The target was a bacterial protein annotated as "Transposase and inactivated derivatives".

Target sequence: MNIFYLDPDPIRCAIFHGNKHVVKMILEYSQLLCAAHHLCDNVLCDDERAVLYKCTHQNHPCAVWVRGSKSHYDWLYRLFIALCDEYTHRYGKVHLTDQKLRHILLNCPISTDTPFIAPPQVMPDEYQGDDTVDAYRTYYRCGKADILAYTNRPTPDWL

Starting minibinder sequence: SEFEFELEEAREIFKQMFEDFFLYDGGAGSEEEVEAMFNSLTEGMSAEELQQLFNRFLRMFDF

Modelled complex:
């Protein structure tokens, strides 16, 4: 489980996700957002809560980061919806998680509002560094090159 | 990086991801052919078996 922090702007970050990560990370980012709803404030009605994905991996550094501040949750939600839009742009269809959770996950269950910090670096140690964007772009360039493809989107210039 | 879903939900999410990966990156011929491959692969699986297969599939694209 990674939050691929490929740019500080969530829209640009989404555009930089490779095809396979667009598909996969819509699911994984939605799980992180759902876990916050299970563990933090109850801001949903019963019908909305029933639709949430189950809480798993609640002690994972990324899951802890998401519920650590309203600013983290809101940033990841913006990335999530940008990826959903990116999926539709690249594939011409709507992701099942998008249909299910886009509007429900808009409701942030975290009231703590501390300043934003970059997501945790949980990739292999050899790619880690002082700047989180730089670390995740290096991870893409050096560790993911074989699986990266971009449909209906130019390849990022920093690859 | 493991998912836990209801059986019907797990099947539909997994099917959509399987189709996406094999249509756009895997070089399979058509949506019907990829759907037939998925149905054949998952035939007779319990909820637990399907969940485990889905998690293995996701790890193929994780590090």
């Amino acid at each position: 489980m990674n939050i691929f922090y490929l740019d500080p702007d969530p829209i640009r970050c989404a555009i930089f996700h490779g095809n396979k990560h667009v598909v996969k990370m819509i699911l994984e980012y939605s799980q992180l957002l759902c876990a916050a709803h299970h563990l933090c404030d109850n801001v949903l009605c019963d019908d909305e809560r029933a639709v949430l994905y189950k809480c798993t991996h609640q002690n994972h550094p990324c899951a802890v980061w998401v519920r650590g501040s309203k600013s983290h949750y809101d940033w990841l939600y913006r990335l999530f919806i940008a990826l959903c839009d990116e999926y539709t742009h690249r594939y011409g269809k709507v992701h099942l998680t998008d249909q299910k959770l886009r509007h429900i996950l808009l409701n942030c269950p975290i009231s703590t509002d501390t300043p934003f910090i970059a997501p945790p670096q949980v990739m292999p140690d050899e790619y880690q560094g002082d700047d989180t964007v730089d670390a995740y772009r290096t991870y893409y360039r050096c560790g993911k090159a074989d699986i990266l493809a971009y449909t209906n989107r130019p390849t990022p210039d920093w690859l | 990086s493991e998912f836990e879903f209801e059986l019907e939900e797990a099947r539909e999410i997994f099917k959509q991801m399987f189709e996406d990966f094999f249509l756009y990156d895997g070089g399979a011929g058509s949506e019907e052919e990829v759907e037939a491959m998925f149905n054949s692969l998952t035939e007779g699986m319990s909820a637990e078996e399907l969940q485990q297969l889905f998690n293995r599939f996701l790890r193929m694209f994780d590090f």

All complexes described here were computer models, and every binding outcome was predicted from them rather than measured.

The first trial put glutamate in place of Asp25 in helix 1 of the starting binder, the initial parent; predicted target binding was preserved. The aspartate had rested against target Lys20 and formed a salt bridge with it. The longer glutamate kept the contact but not the bridge, and binder Leu58 lost its packing on target Lys24. Neither loss appeared costly, and the parent stayed unchanged.

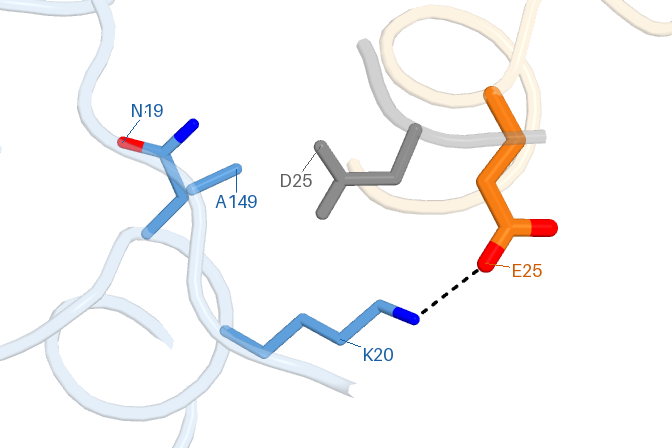
Glutamate in place of binder Asp25 near target Asn19, Lys20 and Ala149, with the old side chain gray, the new one orange and target residues blue. Each close-up shows one of several predicted models, with close polar atoms joined by dashes; the text goes by what most predictions agree on, which may be fewer bonds.

With phenylalanine in place of Gln16 in helix 1, computed affinity went down. The glutamine had hydrogen-bonded to target Tyr87 and to the backbone of target Val94 and Leu96, while also lying against Leu96. The variant could not be placed reliably, so its contacts were unknown. A phenyl ring cannot reproduce an amide's hydrogen bonds, which was a likely cause. The substitution was dropped.

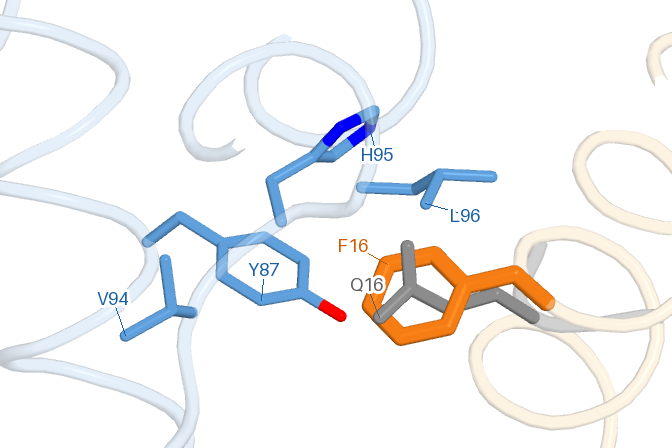
Phenylalanine in place of binder Gln16, with target Tyr87, Val94, His95 and Leu96.

For the binder carrying leucine in place of Phe5 and serine in place of Phe61, modeled association was disfavored relative to the parent. Phe5, in the binder's N-terminal loop, had covered target Leu27 and Tyr53, and Phe61, in helix 3, had leaned on target Lys20. No dependable arrangement emerged for the variant. Removing either ring could have cost nonpolar contact, and neither substitution was kept.

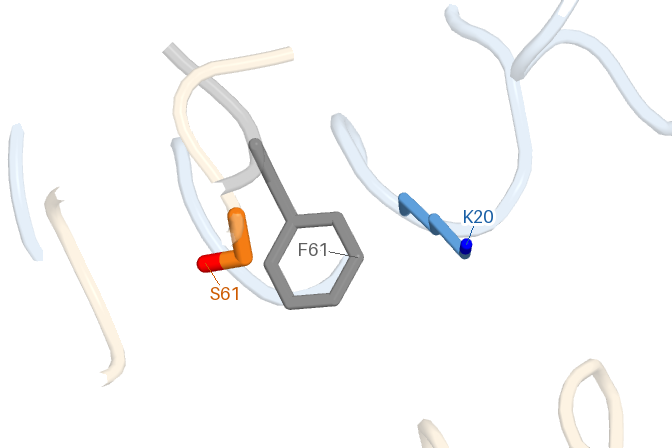
Serine in place of binder Phe61, beside target Lys20.

The next mutant had lysine in place of Ser1 and isoleucine in place of Asp25; predicted binding was diminished. The N-terminal serine had only grazed target Met1, Glu28 and His57, whereas the aspartate had paired with target Lys20. The variant's position on the target was uncertain. A branched hydrocarbon may have suited the surroundings of Lys20 poorly, but its effect could not be separated from that of the added lysine. Both were discarded.

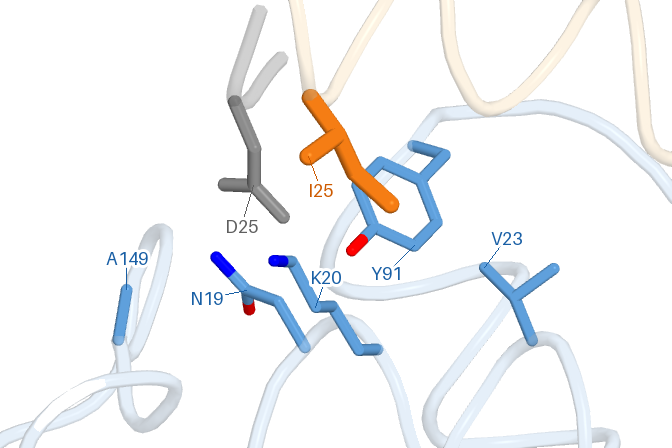
Isoleucine in place of binder Asp25, among target Asn19, Lys20, Val23, Tyr91 and Ala149.

With aspartate in place of Glu35 in helix 2, expected affinity held steady. Neither acid made lasting contact with the target, so shortening the side chain while keeping its charge probably mattered little. Elsewhere, binder Phe63 gained packing on target Lys20 and a backbone hydrogen bond to target His21, without evident benefit. The parent was retained.

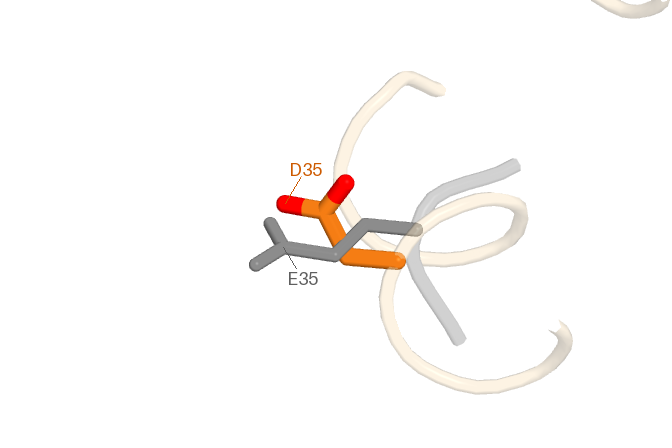
Aspartate in place of binder Glu35, with no target residue near enough to show.

For the binder with aspartate in place of Phe21 in helix 1, predicted association was less favorable than the parent's. The ring had lain against target Lys20 and Val23, and the variant gave no trustworthy complex. Although an acid might pair with the lysine, aspartate was perhaps too short and polar to replace the ring's packing. Phe21 stayed.

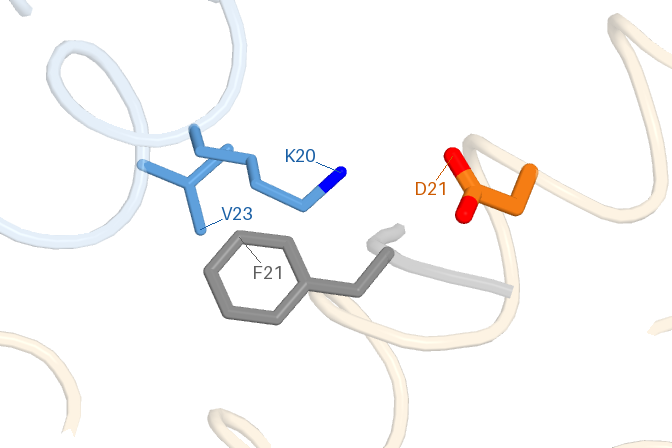
Aspartate in place of binder Phe21, overlaid on the parent's pose beside target Lys20 and Val23.

Lysine was then tried in place of Phe5; computed target binding was diminished. The variant's contacts could not be read with confidence, but the substitution removed the loop's ring from target Leu27 and Tyr53. That largely nonpolar patch presumably suited an aromatic face better than a flexible, charged chain. Unlike the earlier paired trial, this one tied a loss to position 5 alone, and the lysine was rejected.

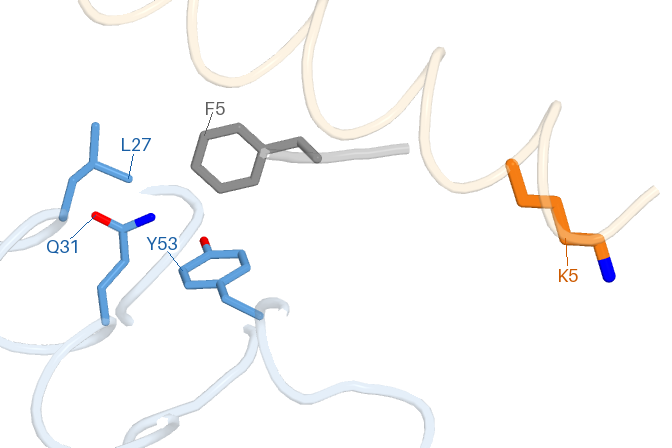
Lysine in place of binder Phe5, overlaid on the parent's pose near target Leu27, Gln31 and Tyr53.

With glutamine in place of both Ser1 and Phe63, predicted affinity held steady. At one end of the binder, Gln1 settled against target His57. At the other, Phe63 had contacted target Phe4, His21, Lys144 and Ile147, whereas Gln63 only brushed Gly143, Lys144 and Ile147. Binder Phe3 also lost contact with target Glu28. Either the terminal ring was dispensable or the changes offset each other. Neither was carried forward.

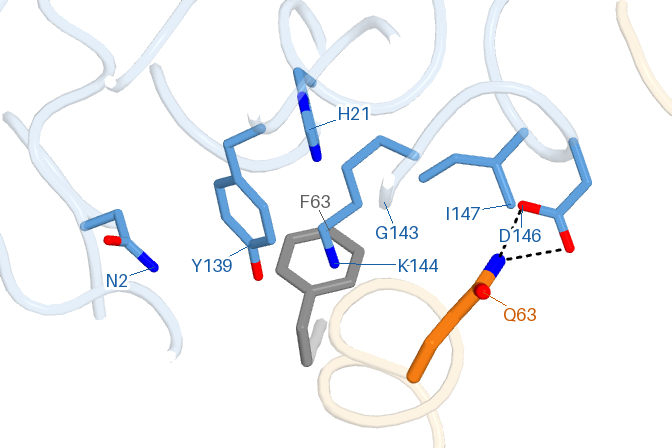
Glutamine in place of binder Phe63, with target residues including His21, Gly143, Lys144 and Ile147.

For the binder carrying asparagine in place of Gln51 in helix 3, modeled association was strongly favored over the parent. Neither amide touched the target consistently. The only gain was a hydrogen bond from the backbone of binder Glu2 to target Gln31, and the contacts did not explain so large an effect. The Asn51 variant became the parent.

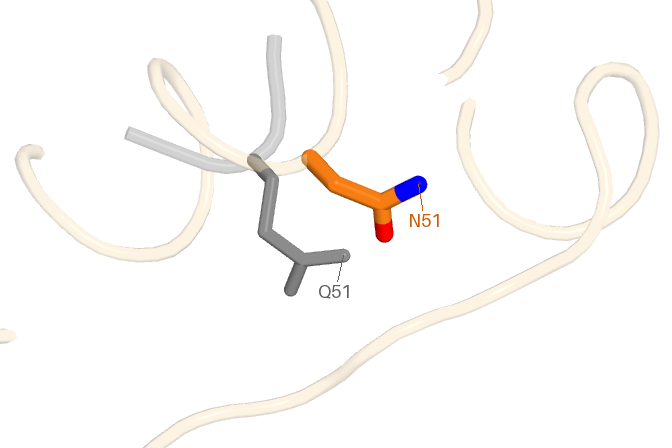
Asparagine in place of binder Gln51, with no target residue close enough to draw.

The next mutant had tyrosine in place of both Asp25 and Phe61; predicted binding was diminished. Tyr25 still lay against target Lys20 but could not form the salt bridge, while position 61 only skimmed target Lys24 with either ring. Binder Gln16 traded its hydrogen bond to the target's Val94 backbone for one to His95, and binder Phe63 lost a backbone hydrogen bond to target Lys144. Losing the acid was a plausible but unisolated cause. The pair was dropped.

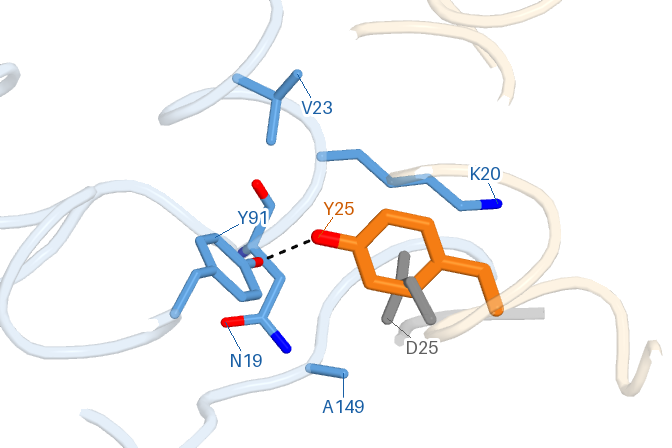
Tyrosine in place of binder Asp25, near target Asn19, Lys20, Val23, Tyr91 and Ala149.

With leucine in place of Ile13 and threonine in place of Asp20, both in helix 1, computed affinity went up. Leu13 kept target Leu27 and Leu96 but left Tyr53. Thr20 gave up the aspartate's hydrogen bond to target Tyr87 and salt bridge with Lys93, and sat against Asn19, Lys20 and Val23. Binder Glu31 took over the bridge to Lys93, which may have freed position 20 for a less polar side chain. Other contacts shifted too, including loss of the recently gained bond from binder Glu2. Both substitutions entered the parent, their separate contributions unknown.

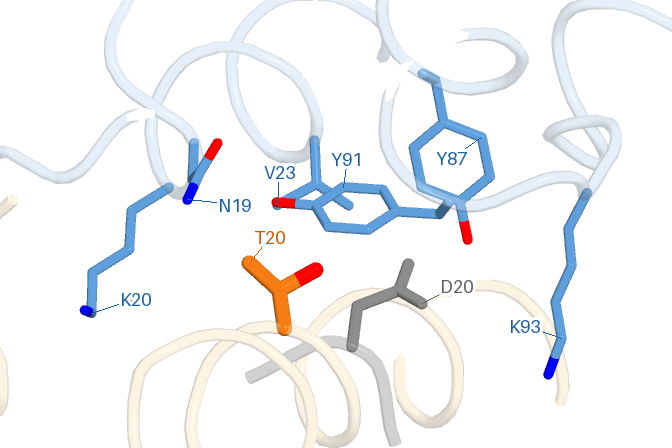
Threonine in place of binder Asp20, among target Asn19, Lys20, Val23, Tyr87, Tyr91 and Lys93.

For the binder carrying tyrosine in place of Thr20, predicted association was strongly disfavored relative to the parent. The tyrosine kept target Val23 and hydrogen-bonded to Tyr91, but left Asn19 and Lys20. Binder Tyr24, Met17 and Glu12 lost their packing on target Tyr91, Lys24 and Leu96, respectively. The bulky ring seemed to unsettle helix 1, and new contacts at target Tyr53 and Lys54 did not compensate. Thr20 was retained.

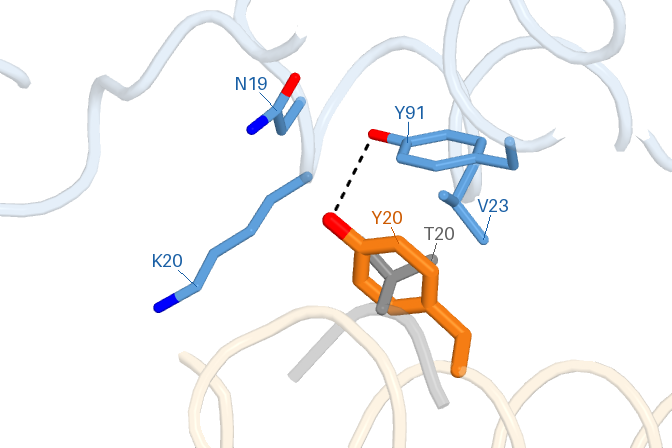
Tyrosine in place of binder Thr20, with target Asn19, Lys20, Val23 and Tyr91.

Another mutant combined glutamine in place of Glu4 with tyrosine in place of Phe5; modeled binding was diminished. The glutamate had packed against target Lys54 and formed a salt bridge with it, whereas the neutral glutamine scarcely reached it. Tyr5 stayed on target Tyr53 and added a hydrogen bond to Gln31. The lost charge pair may have outweighed that bond, though the hydroxyl could have had its own cost. Neither was adopted.

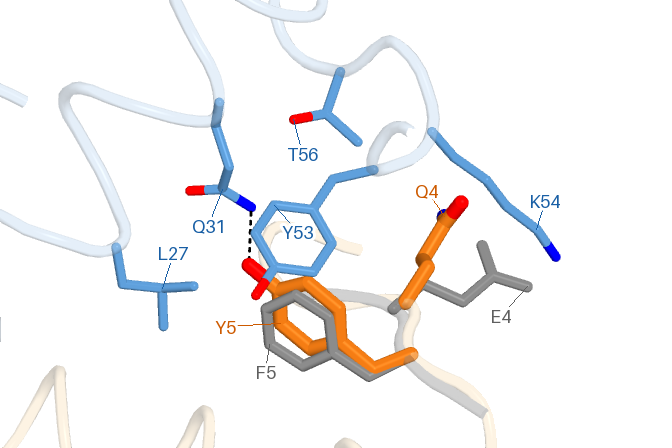
Glutamine in place of binder Glu4 and tyrosine in place of Phe5, near target Leu27, Gln31, Tyr53 and Lys54.

With tyrosine in place of Glu4 and glycine in place of Tyr24, expected affinity went down. Neither new residue engaged the target steadily. Position 4 lost target Lys54, and position 24 lost its packing on target Tyr91 and hydrogen bond to Lys93. Binder Asp25 also came away from target Asn19. Glycine may additionally have loosened helix 1, but either substitution could explain the result, and both were set aside.

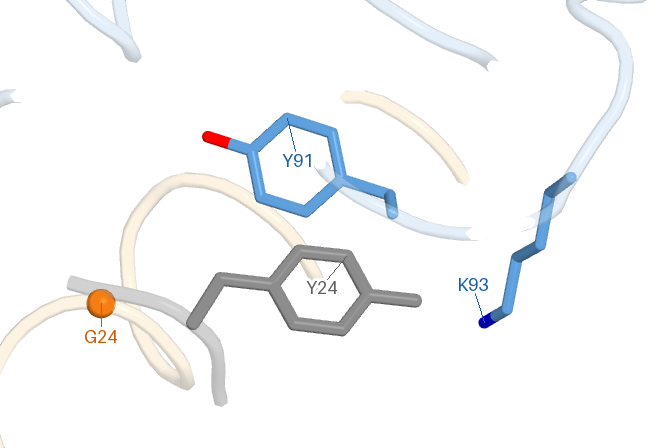
Glycine in place of binder Tyr24, beside target Tyr91 and Lys93.

For the binder carrying glutamate in place of Asp25, now alongside Leu13, Thr20 and Asn51, predicted association was favored over the parent. Glutamate kept the hydrogen bond and packing with target Asn19 and the salt bridge with Lys20, and added packing against Lys20 and Ala149. The same substitution had been neutral in the first trial, so the intervening changes had probably positioned the helix where extra reach was useful. Glu25 was carried forward.

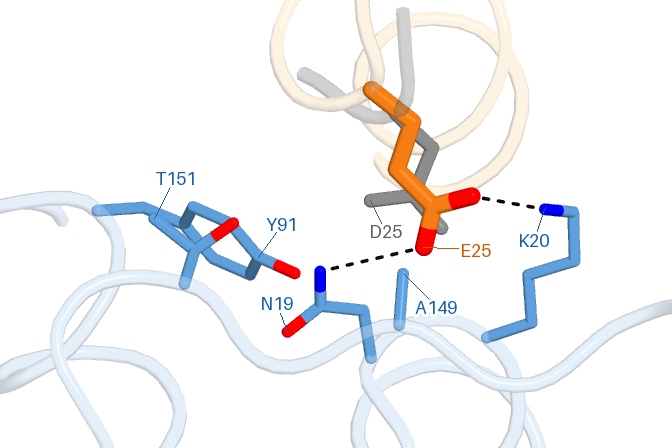
Glutamate in place of binder Asp25, with target Asn19, Lys20, Tyr91, Ala149 and Thr151.

The following mutant had leucine in place of Phe3 and glutamate in place of Phe21; computed binding was preserved. In the N-terminal loop, Phe3 had covered target Leu27, Glu28 and Gln31, while leucine only grazed Leu27 and Gln31. Glu21 replaced ring packing on target Lys20 with a salt bridge, as binder Glu25 lost its own. Binder Phe61, Asp62 and Phe63 gained contacts with target Lys20, Ile147 and Val23, respectively. Gains may have balanced losses, and the parent stood.

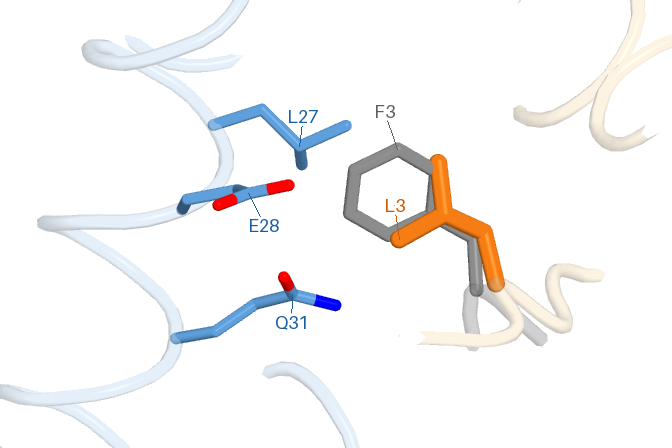
Leucine in place of binder Phe3, near target Leu27, Glu28 and Gln31.

With leucine in place of Gln16 and valine in place of Tyr24, predicted affinity went down sharply. Leu16 still touched target His95 but lost the hydrogen bonds to the backbone of Val94 and Leu96. Val24 remained against target Tyr91, while binder Thr20 left target Asn19 and Lys20. Together with the earlier phenylalanine trial, this suggested that the amide at position 16 mattered, although valine, a poor helix former, may have contributed. Both were rejected.

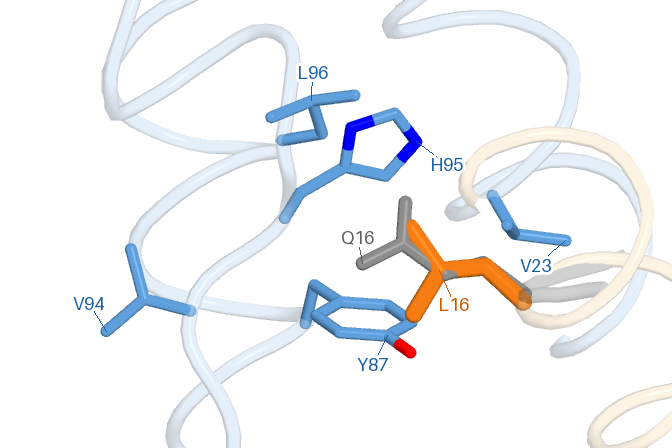
Leucine in place of binder Gln16, among target Val23, Tyr87, Val94, His95 and Leu96.

For the binder with alanine in place of Glu12 and glutamate in place of Gly26, both in helix 1, modeled association was favored over the parent. Alanine hardly reached target Leu96, where Glu12 had rested, and position 26 had no persistent target contact before or after. Binder Ser1, Phe3 and Glu9 gained packing on target Met1, Lys24 and Tyr53, respectively, and binder Glu2 no longer sat near the like-charged target Glu28. Both substitutions tend to favor helices, so the benefit may have been indirect. The pair joined the parent.

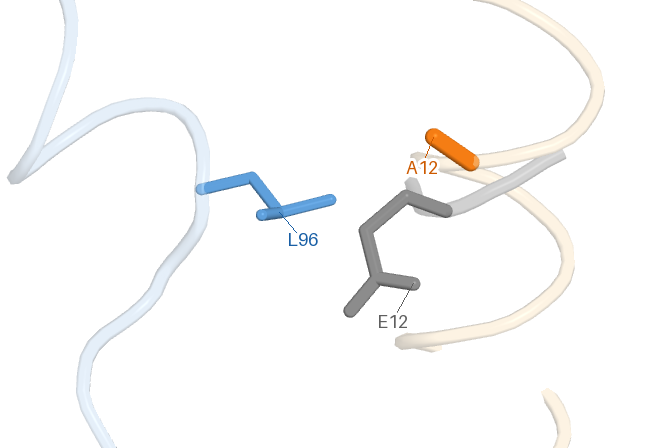
Alanine in place of binder Glu12, beside target Leu96.

Isoleucine was tried in place of Phe3; predicted target binding was greatly diminished. The ring had spanned target Lys24, Leu27, Glu28 and Gln31, whereas isoleucine made only glancing contact with Leu27 and Gln31. Binder Glu4 also lost its packing on target Lys54. A broad, flat side chain appeared to fit this helical surface better. Leucine had been tolerated earlier, but it branches differently and came with a second substitution in another parent. Phe3 was kept.

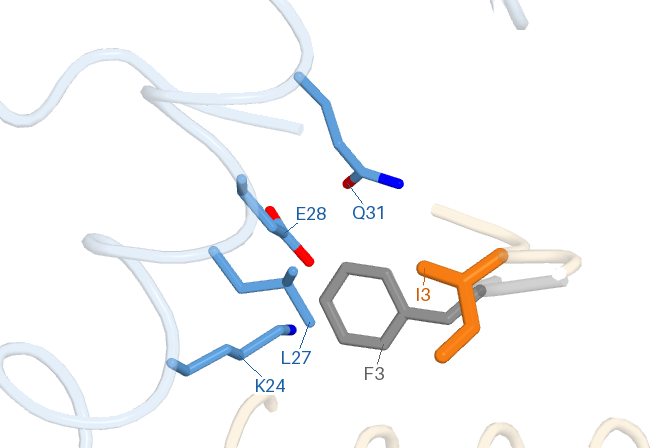
Isoleucine in place of binder Phe3, with target Lys24, Leu27, Glu28 and Gln31.

The best design overall carried Ala12, Leu13, Thr20, Glu25, Glu26 and Asn51. It was predicted to bind far better than the starting binder, and its interface was modeled with confidence.

Final sequence: SEFEFELEEARALFKQMFETFFLYEEGAGSEEEVEAMFNSLTEGMSAEELNQLFNRFLRMFDF

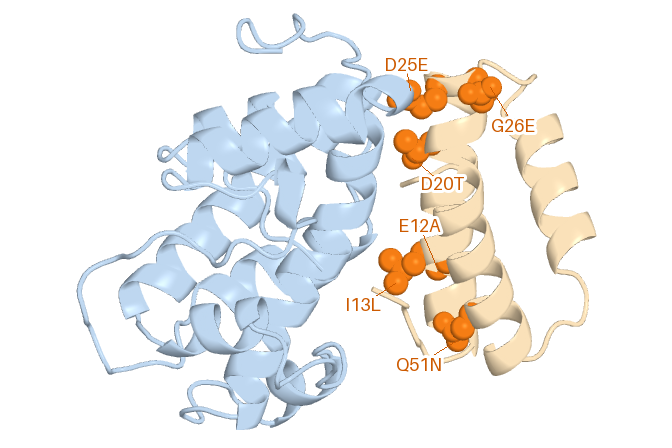
The whole final complex, with the target pale blue, the binder pale orange and side chains that differ from the start as orange spheres.

Taken together, the predictions favored a binder whose N-terminal loop laid Phe3 across target Lys24, Leu27, Glu28 and Gln31, paired an acid at position 4 with target Lys54, and set Phe5 on target Tyr53. Along helix 1, the preferred design had Glu9 paired with target Lys100, nonpolar Leu13 against target Leu27, Tyr53 and Leu96, and Met17 against target Val23 and Lys24. The amide of binder Gln16 bonded to the target backbone at Val94 and Leu96.

Farther along, the models favored a small, polar threonine at binder position 20, finally beside target Tyr87 and Tyr91, with binder Glu31 supplying the charge partner for target Lys93. Rings at binder positions 21 and 24 met target Lys20 and Tyr91, and glutamate at 25 reached target Asn19 and Tyr91. The binder's C-terminal contacts were more changeable. Asn51, and Ala12 together with Glu26, helped despite little or no direct contact.

The predictions argued against isoleucine at binder position 3, lysine at 5, a hydrophobic residue at 16, tyrosine at 20 and aspartate at 21. Less certainly, since the evidence came from paired substitutions, they also disfavored removing the acids at 4 and 25 or the ring at 24.